Tuning a minibinder against a DUF3168 domain-containing protein

Target, a DUF3168 domain-containing protein from the Terrabacteria group (possibly a single domain of it): VYPYIVVGETNVTNKETTTSMFEDVGVTLHVYSQARNRDEVAQIIQFLGHVLNTEFEIEHYSFIKSRIDTQEVITDSDQYTKHGIIRLIFKYRHNTLQRSVTNGAE

Starting binder, 71 residues: SRERFTTTFVRNGRRYRIDIVAEVDDGRVRIRARLRNLDSGEERHVIADGSAENYFIYVKIAHAAAEALAQ

The site combines a target strand, running through Y4, I5, V6 and V7 into a loop bearing E9 and T10, with a hydrophobic surface that includes I44, F47, L48, L52 and F56. The binder's fourth strand pairs with the target strand through backbone hydrogen bonds, while its helix lies across the hydrophobic surface. All structures and outcomes here come from computation, with nothing measured by experiment. Each candidate makes its swaps in the best design so far, initially the starting binder.

1. Up, down or flat: how does A64->L affect predicted binding? Result: Flat. In the binder's helix, A64 rests against target L52 and F56. Leucine keeps both and also reaches target V51, so there seems to be room for a larger side chain, though no clear reward. The swap is not kept.

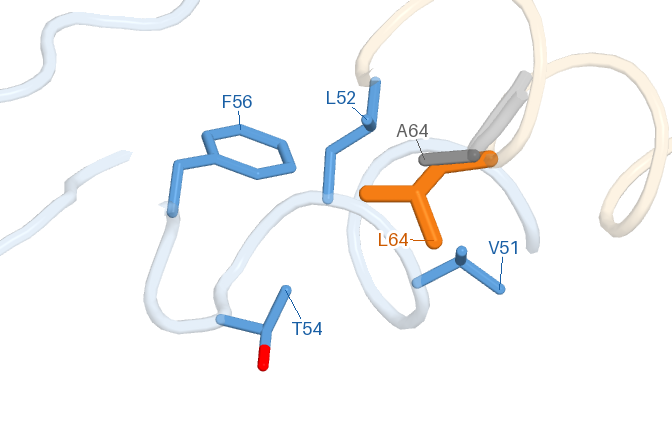
A64->L beside target V51, L52 and F56, with the old side chain gray, the new one orange and target residues blue. Only one of the repeated predictions is pictured each time, with dashes for its possible hydrogen bonds; the discussion ignores those that don't recur across predictions.

2. Is predicted binding preserved, improved or reduced following V46->I? Result: Reduced. Either side chain on the binder's pairing strand leans on target I5, and binder I61 even gains contact with target F56. The contacts do not explain the decline. Valine stays.

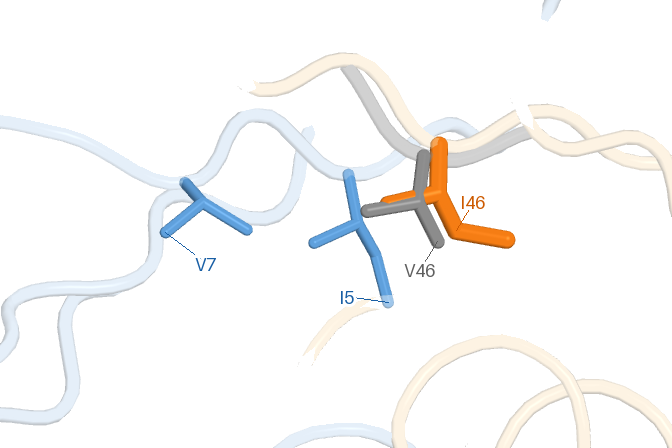
V46->I with target I5 and V7.

3. If I introduce L69->R, does modelled binding go down? Result: Yes, it drops sharply. Near the end of the binder's helix, L69 nestles against target I5 and I44. With arginine, the binder cannot be placed reliably, plausibly because a charged group suits this greasy patch poorly. Leucine stays.

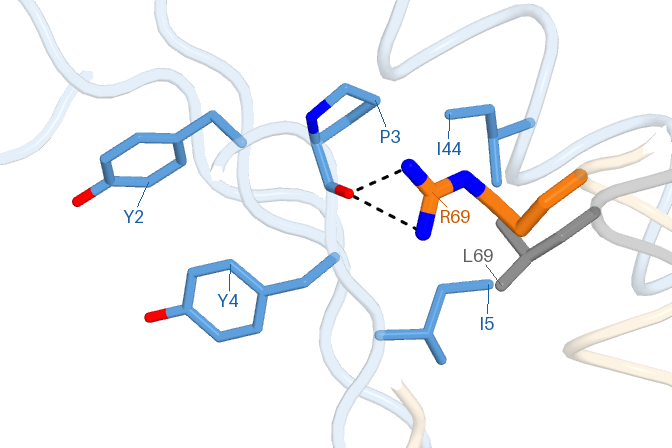
L69->R with target P3, Y4, I5 and I44.

4. Does Y58->N + A65->M send predicted binding up, down or leave it flat? Result: Far down. In the binder's helix, Y58 covers target V7 and T10 and hydrogen-bonds to T10, while A65 sits against target I5. The candidate has no dependable bound arrangement and is dropped. Losing the ring or crowding the alanine's space could each be responsible.

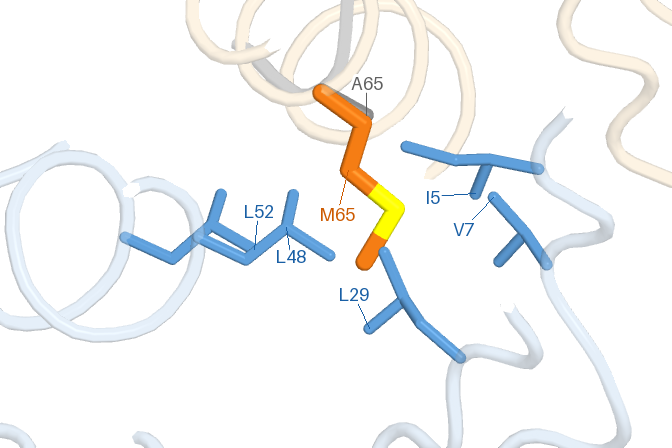
A65->M overlaid on the earlier design's pose, with target I5, V7, L29, L48 and L52.

5. Following H45->Y + L69->W, is computed binding preserved, improved or reduced? Result: Reduced. Binder Y45 retains the backbone hydrogen bond to target I5 but loses histidine's contact with target V1. Binder W69 keeps target I5 and I44 and spreads onto P3 and Y4. Elsewhere, binder I47 gains target V6, and binder I61 gains target F56. The broader contact does not pay off, perhaps because tryptophan fits awkwardly, and neither swap is kept.

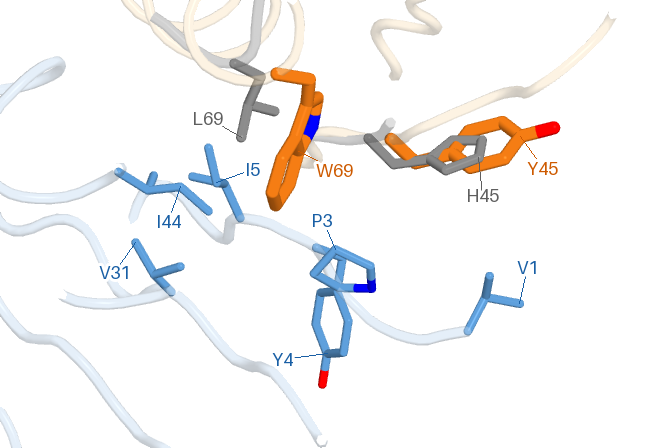
H45->Y + L69->W with target V1, P3, Y4, I5 and I44.

6. Is binding expected to fall with A68->G? Result: Yes, it falls. The methyl group of binder A68 tucks among F47, L48 and V51 on a target helix, whereas glycine only grazes F47 and V51. Even this small side chain appears to fill useful space, and glycine may also loosen the binder's helix. Alanine stays.

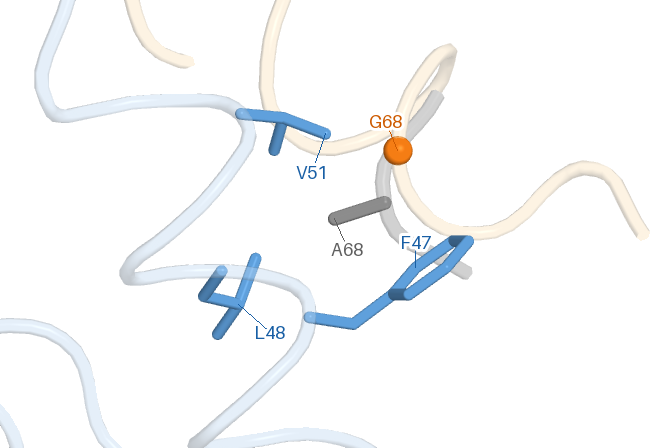
A68->G with target F47, L48 and V51.

7. Up, down or flat: where does I57->V + L69->E take predicted binding? Result: Steeply down. Binder I57 meets target V25 and I58, and L69, toward the helix's other end, meets target I5 and I44. The candidate yields no trustworthy complex and is discarded. A charge at binder position 69 is the likelier culprit, given candidate 3, but the shorter valine may contribute.

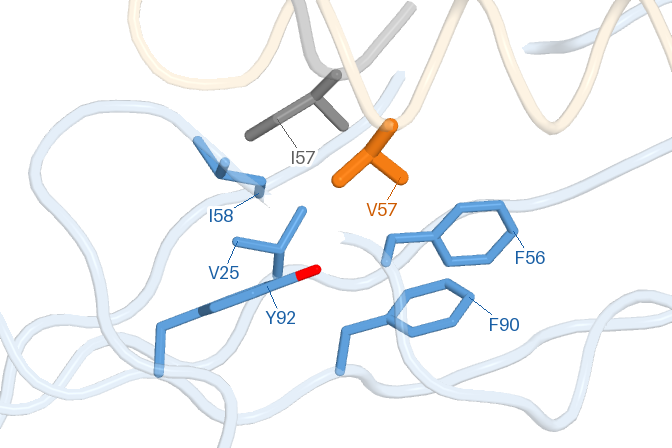
I57->V with target V25, F56, I58 and Y92.

8. Does H45->Y + K60->R preserve, improve or reduce modelled binding? Result: Preserved. Binder Y45 holds both the contact with target V1 and the backbone bond to target I5. In the binder's helix, K60's hydrogen bond to the backbone of target E57 gives way to R60 lying against target F56. The pair is not adopted, but its neutrality suggests that tryptophan is the greater burden in candidate 5.

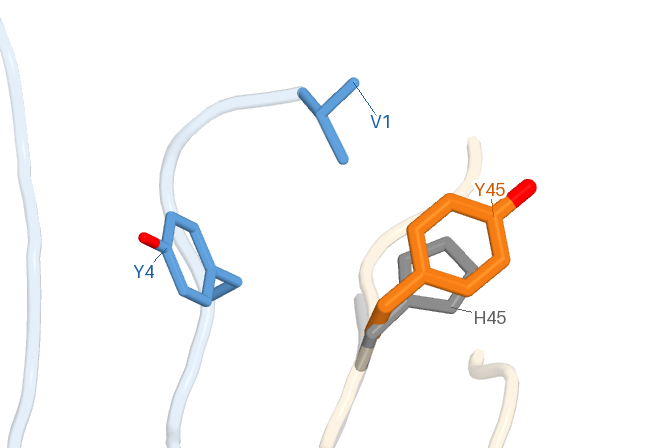
H45->Y with target V1 and Y4.

9. If I introduce I47->Y + D49->R, does predicted binding go down? Result: No, it goes up. Binder position 47 keeps its backbone hydrogen bonds to target I5 and V7, and the new ring settles against target Y4. Binder D49 only brushes target V7 and G8, and R49 only V7. Aromatic contact reinforcing the strand pairing is a plausible reason, although the charge reversal may matter too. Both swaps enter the best design so far.

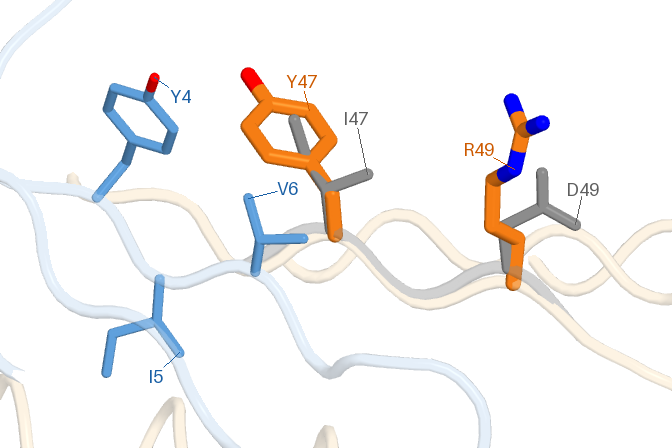
I47->Y + D49->R with target Y4, I5 and V6.

10. Up, down or flat: how does computed binding respond to A65->L + E67->R? Result: Far down. In the binder's helix, A65 faces target I5, while E67 has no lasting target contact. No credible bound structure emerges, and the pair is rejected. As in candidate 4, a bulkier residue 65 accompanies the collapse, suggesting tight space there, though neither candidate tests it alone.

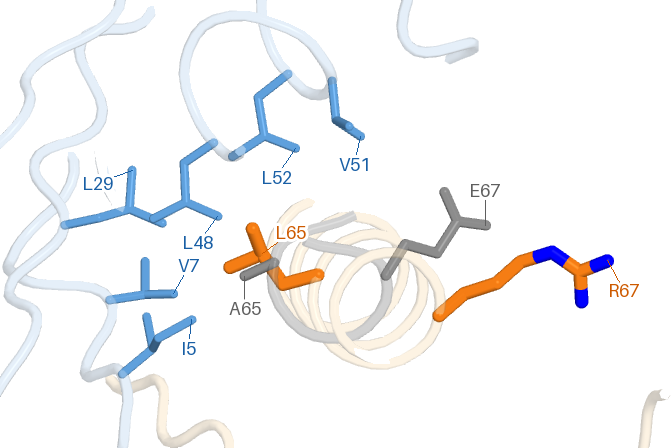
A65->L + E67->R with target I5, V7, L48, V51 and L52.

11. Is predicted binding preserved, improved or reduced after Y47->V + A64->F? Result: Reduced. Binder V47 maintains the backbone pairing but trades target Y4 for V6. Binder F64 adds target V51 and F56 to alanine's contact with L52. Since leucine is tolerated at 64, losing the tyrosine ring is a reasonable suspect, but phenylalanine could also be too large. Neither swap carries forward.

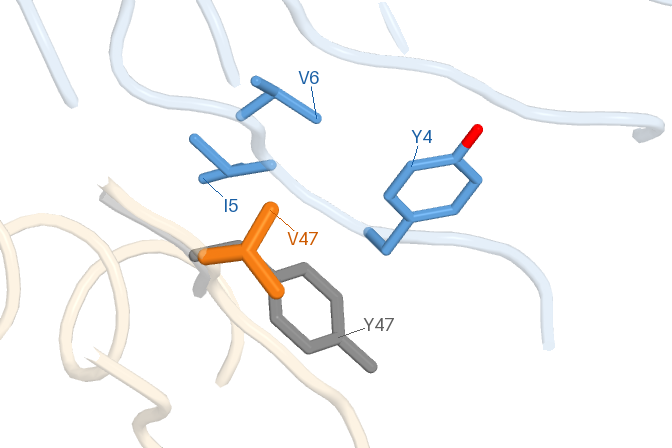
Y47->V with target Y4, I5 and V6.

12. Does modelled binding drop if I make R44->K + F56->L? Result: No, it holds steady. On the binder's strand, lysine lies against target P3 just as arginine does. The binder's own F56 only skims target I58 and E59, and leucine there makes no persistent contact. Little seems to be at stake in either change, and the best design so far stands.

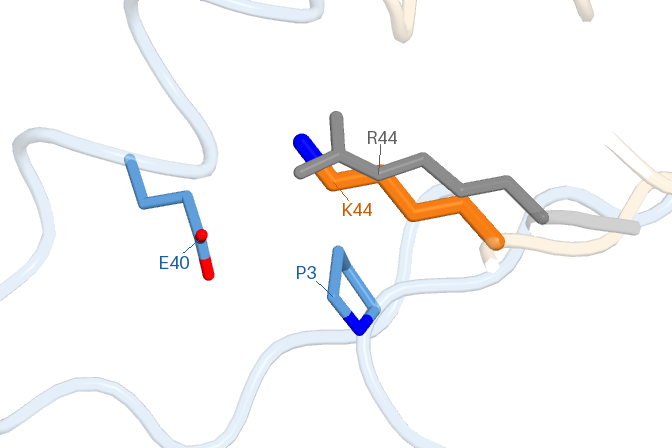
R44->K with target P3 and E40.

13. Up, down or flat: what does H45->V + A48->M do to predicted binding? Result: Down, by a wide margin. Both sit on the binder's pairing strand, where H45 bonds to the backbone of target I5 and A48 touches target V7. The candidate's placement is too uncertain to read contacts from. Methionine may wedge the strands apart, but its effect cannot be separated from valine's. Both are left behind.

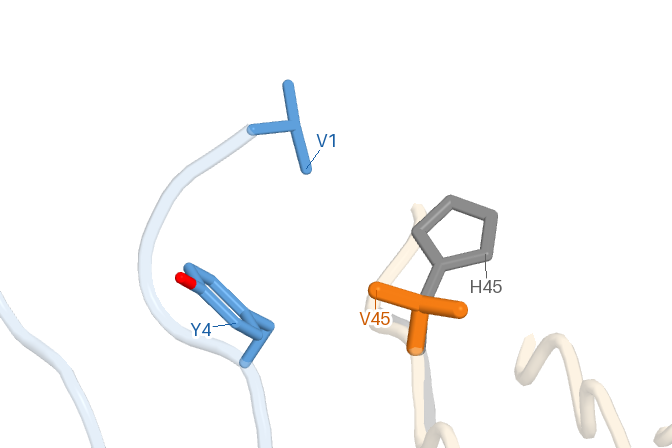
H45->V with target V1 and Y4.

14. With A68->T + L69->A, is computed binding preserved, improved or reduced? Result: Reduced. Binder T68 still meets target F47 and L48, but A69 no longer reaches target I5 and I44. Target L52 shifts from binder A64 to I61, and binder Q71 picks up target F47. The missing leucine bulk is the most visible explanation, although threonine is also a poorer helix former than alanine. The pair is not kept.

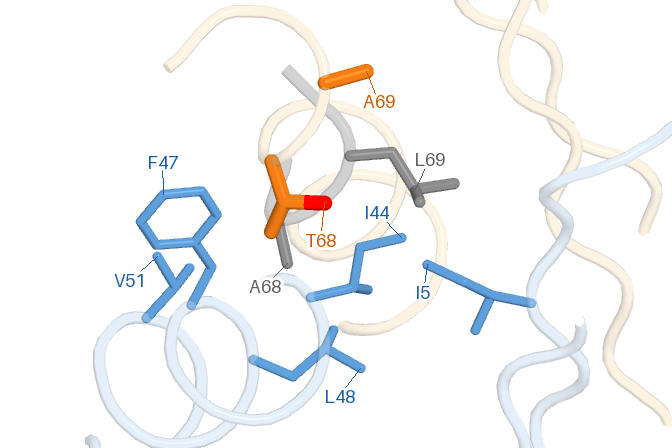
A68->T + L69->A with target I5, I44, F47 and L48.

15. If I introduce N54->H, is binding expected to go down? Result: No, it rises. In the loop before the binder's helix, N54 makes only glancing contact with target T10 and V12. Histidine rests on T10 and hydrogen-bonds to it, a polar ring apparently suiting a residue with both methyl and hydroxyl groups. Binder Y58 gains target E9 and binder E67 gains target F47, while binder L69 loses target I44. This becomes the best design so far.

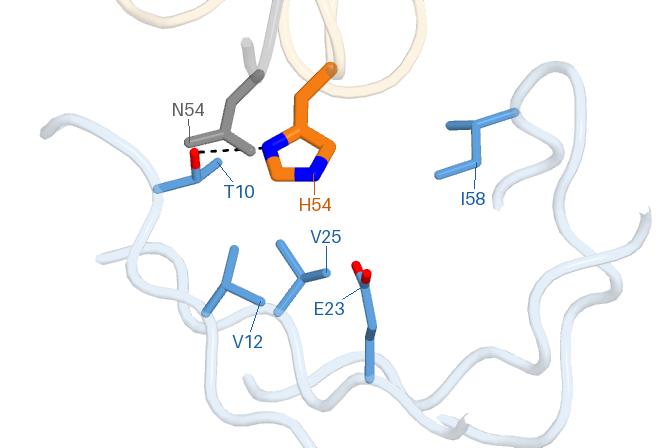
N54->H with target T10, V12 and E23.

16. Up, down or flat: how does S51->P affect modelled binding? Result: Flat. Binder S51, late in the fourth strand, has no consistent target partner, while proline touches target E9. That added contact at the rim brings no clear benefit, so serine stays.

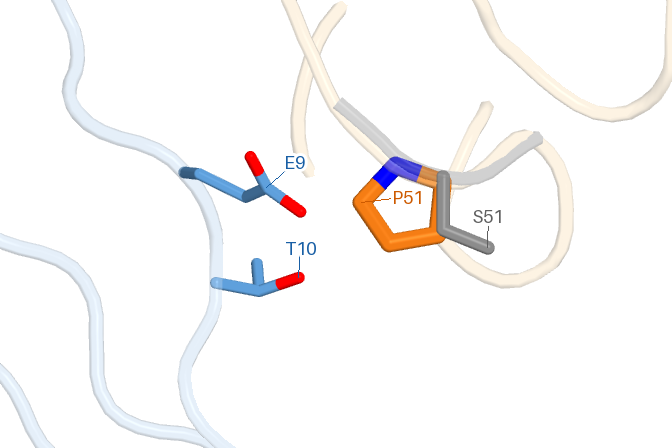
S51->P with target E9 and T10.

17. Is predicted binding preserved, improved or reduced following I57->R? Result: Reduced. Binder I57 sits against target I58 and Y92, and arginine keeps I58 but exchanges Y92 for V25. Binder H54 loses its hydrogen bond and packing with target T10, and binder R11 leaves target F47. Gains elsewhere do not compensate: a salt bridge from binder R44 to target E40, a hydrogen bond from binder K60 to the target E57 backbone, and binder L69's return to target I44. The long, charged side chain may disturb the neighboring binder loop. Isoleucine stays.

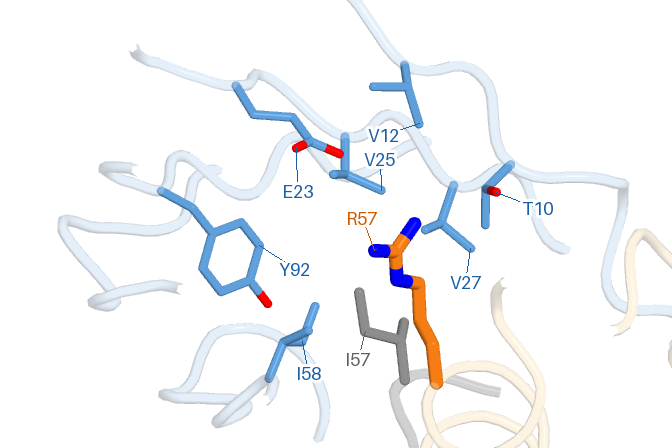
I57->R with target T10, V25, I58 and Y92.

18. Does computed binding go down with R49->K? Result: No, it stays about level. On the binder's strand, R49 lightly brushes target V7, G8 and E9, and lysine does much the same with V7 and E9. Either positive side chain seems acceptable at this loosely engaged position. Arginine is retained.

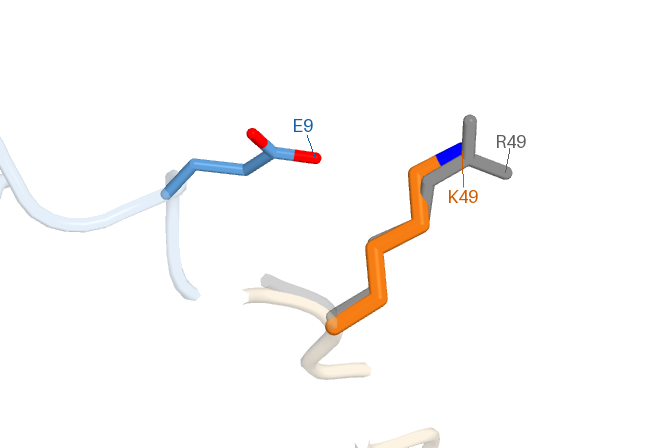
R49->K with target E9.

The best design overall is candidate 15, which carries I47->Y + D49->R + N54->H. It is predicted to bind far better than the starting binder, with a confidently modelled interface.

Final sequence: SRERFTTTFVRNGRRYRIDIVAEVDDGRVRIRARLRNLDSGEERHVYARGSAEHYFIYVKIAHAAAEALAQ

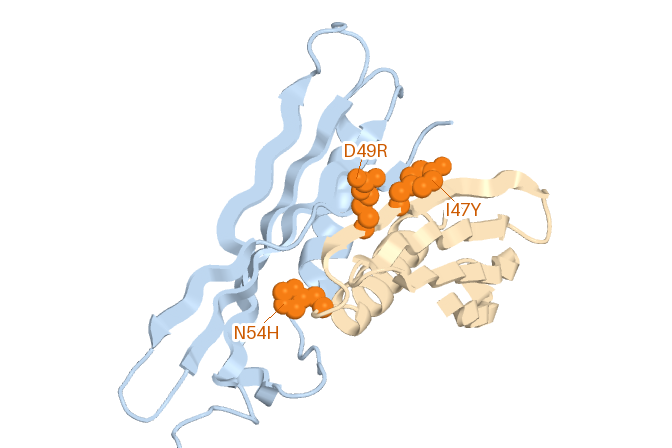
The final complex, with the target pale blue, the binder pale orange and the side chains changed from the start as orange spheres.

What does this target want from a binder? The predictions favor a strand whose backbone, at binder positions 45 and 47, pairs with target I5 and V7. Along it they favor valine over isoleucine at 46, a small alanine at 48, and tyrosine at 47 against target Y4, together with arginine or lysine at 49. Histidine at binder 54 joins Y58 in hydrogen-bonding to target T10.

On the binder's helix, they favor nonpolar side chains of fitting size: isoleucine at 57, leucine at 69, and alanine at 65 and 68. Binder I61, never swapped, lies among target V7, V27, L29, F56 and F90. Binder positions 44, 51, 60 and 64 tolerate some change without clear gain.

The predictions argue against arginine at binder 57 or 69 and glycine at 68. Less certainly, because the evidence comes from paired swaps, they also disfavor bulk at 48 or 65, removing the rings at 47 or 58, and glutamate, tryptophan or alanine at 69.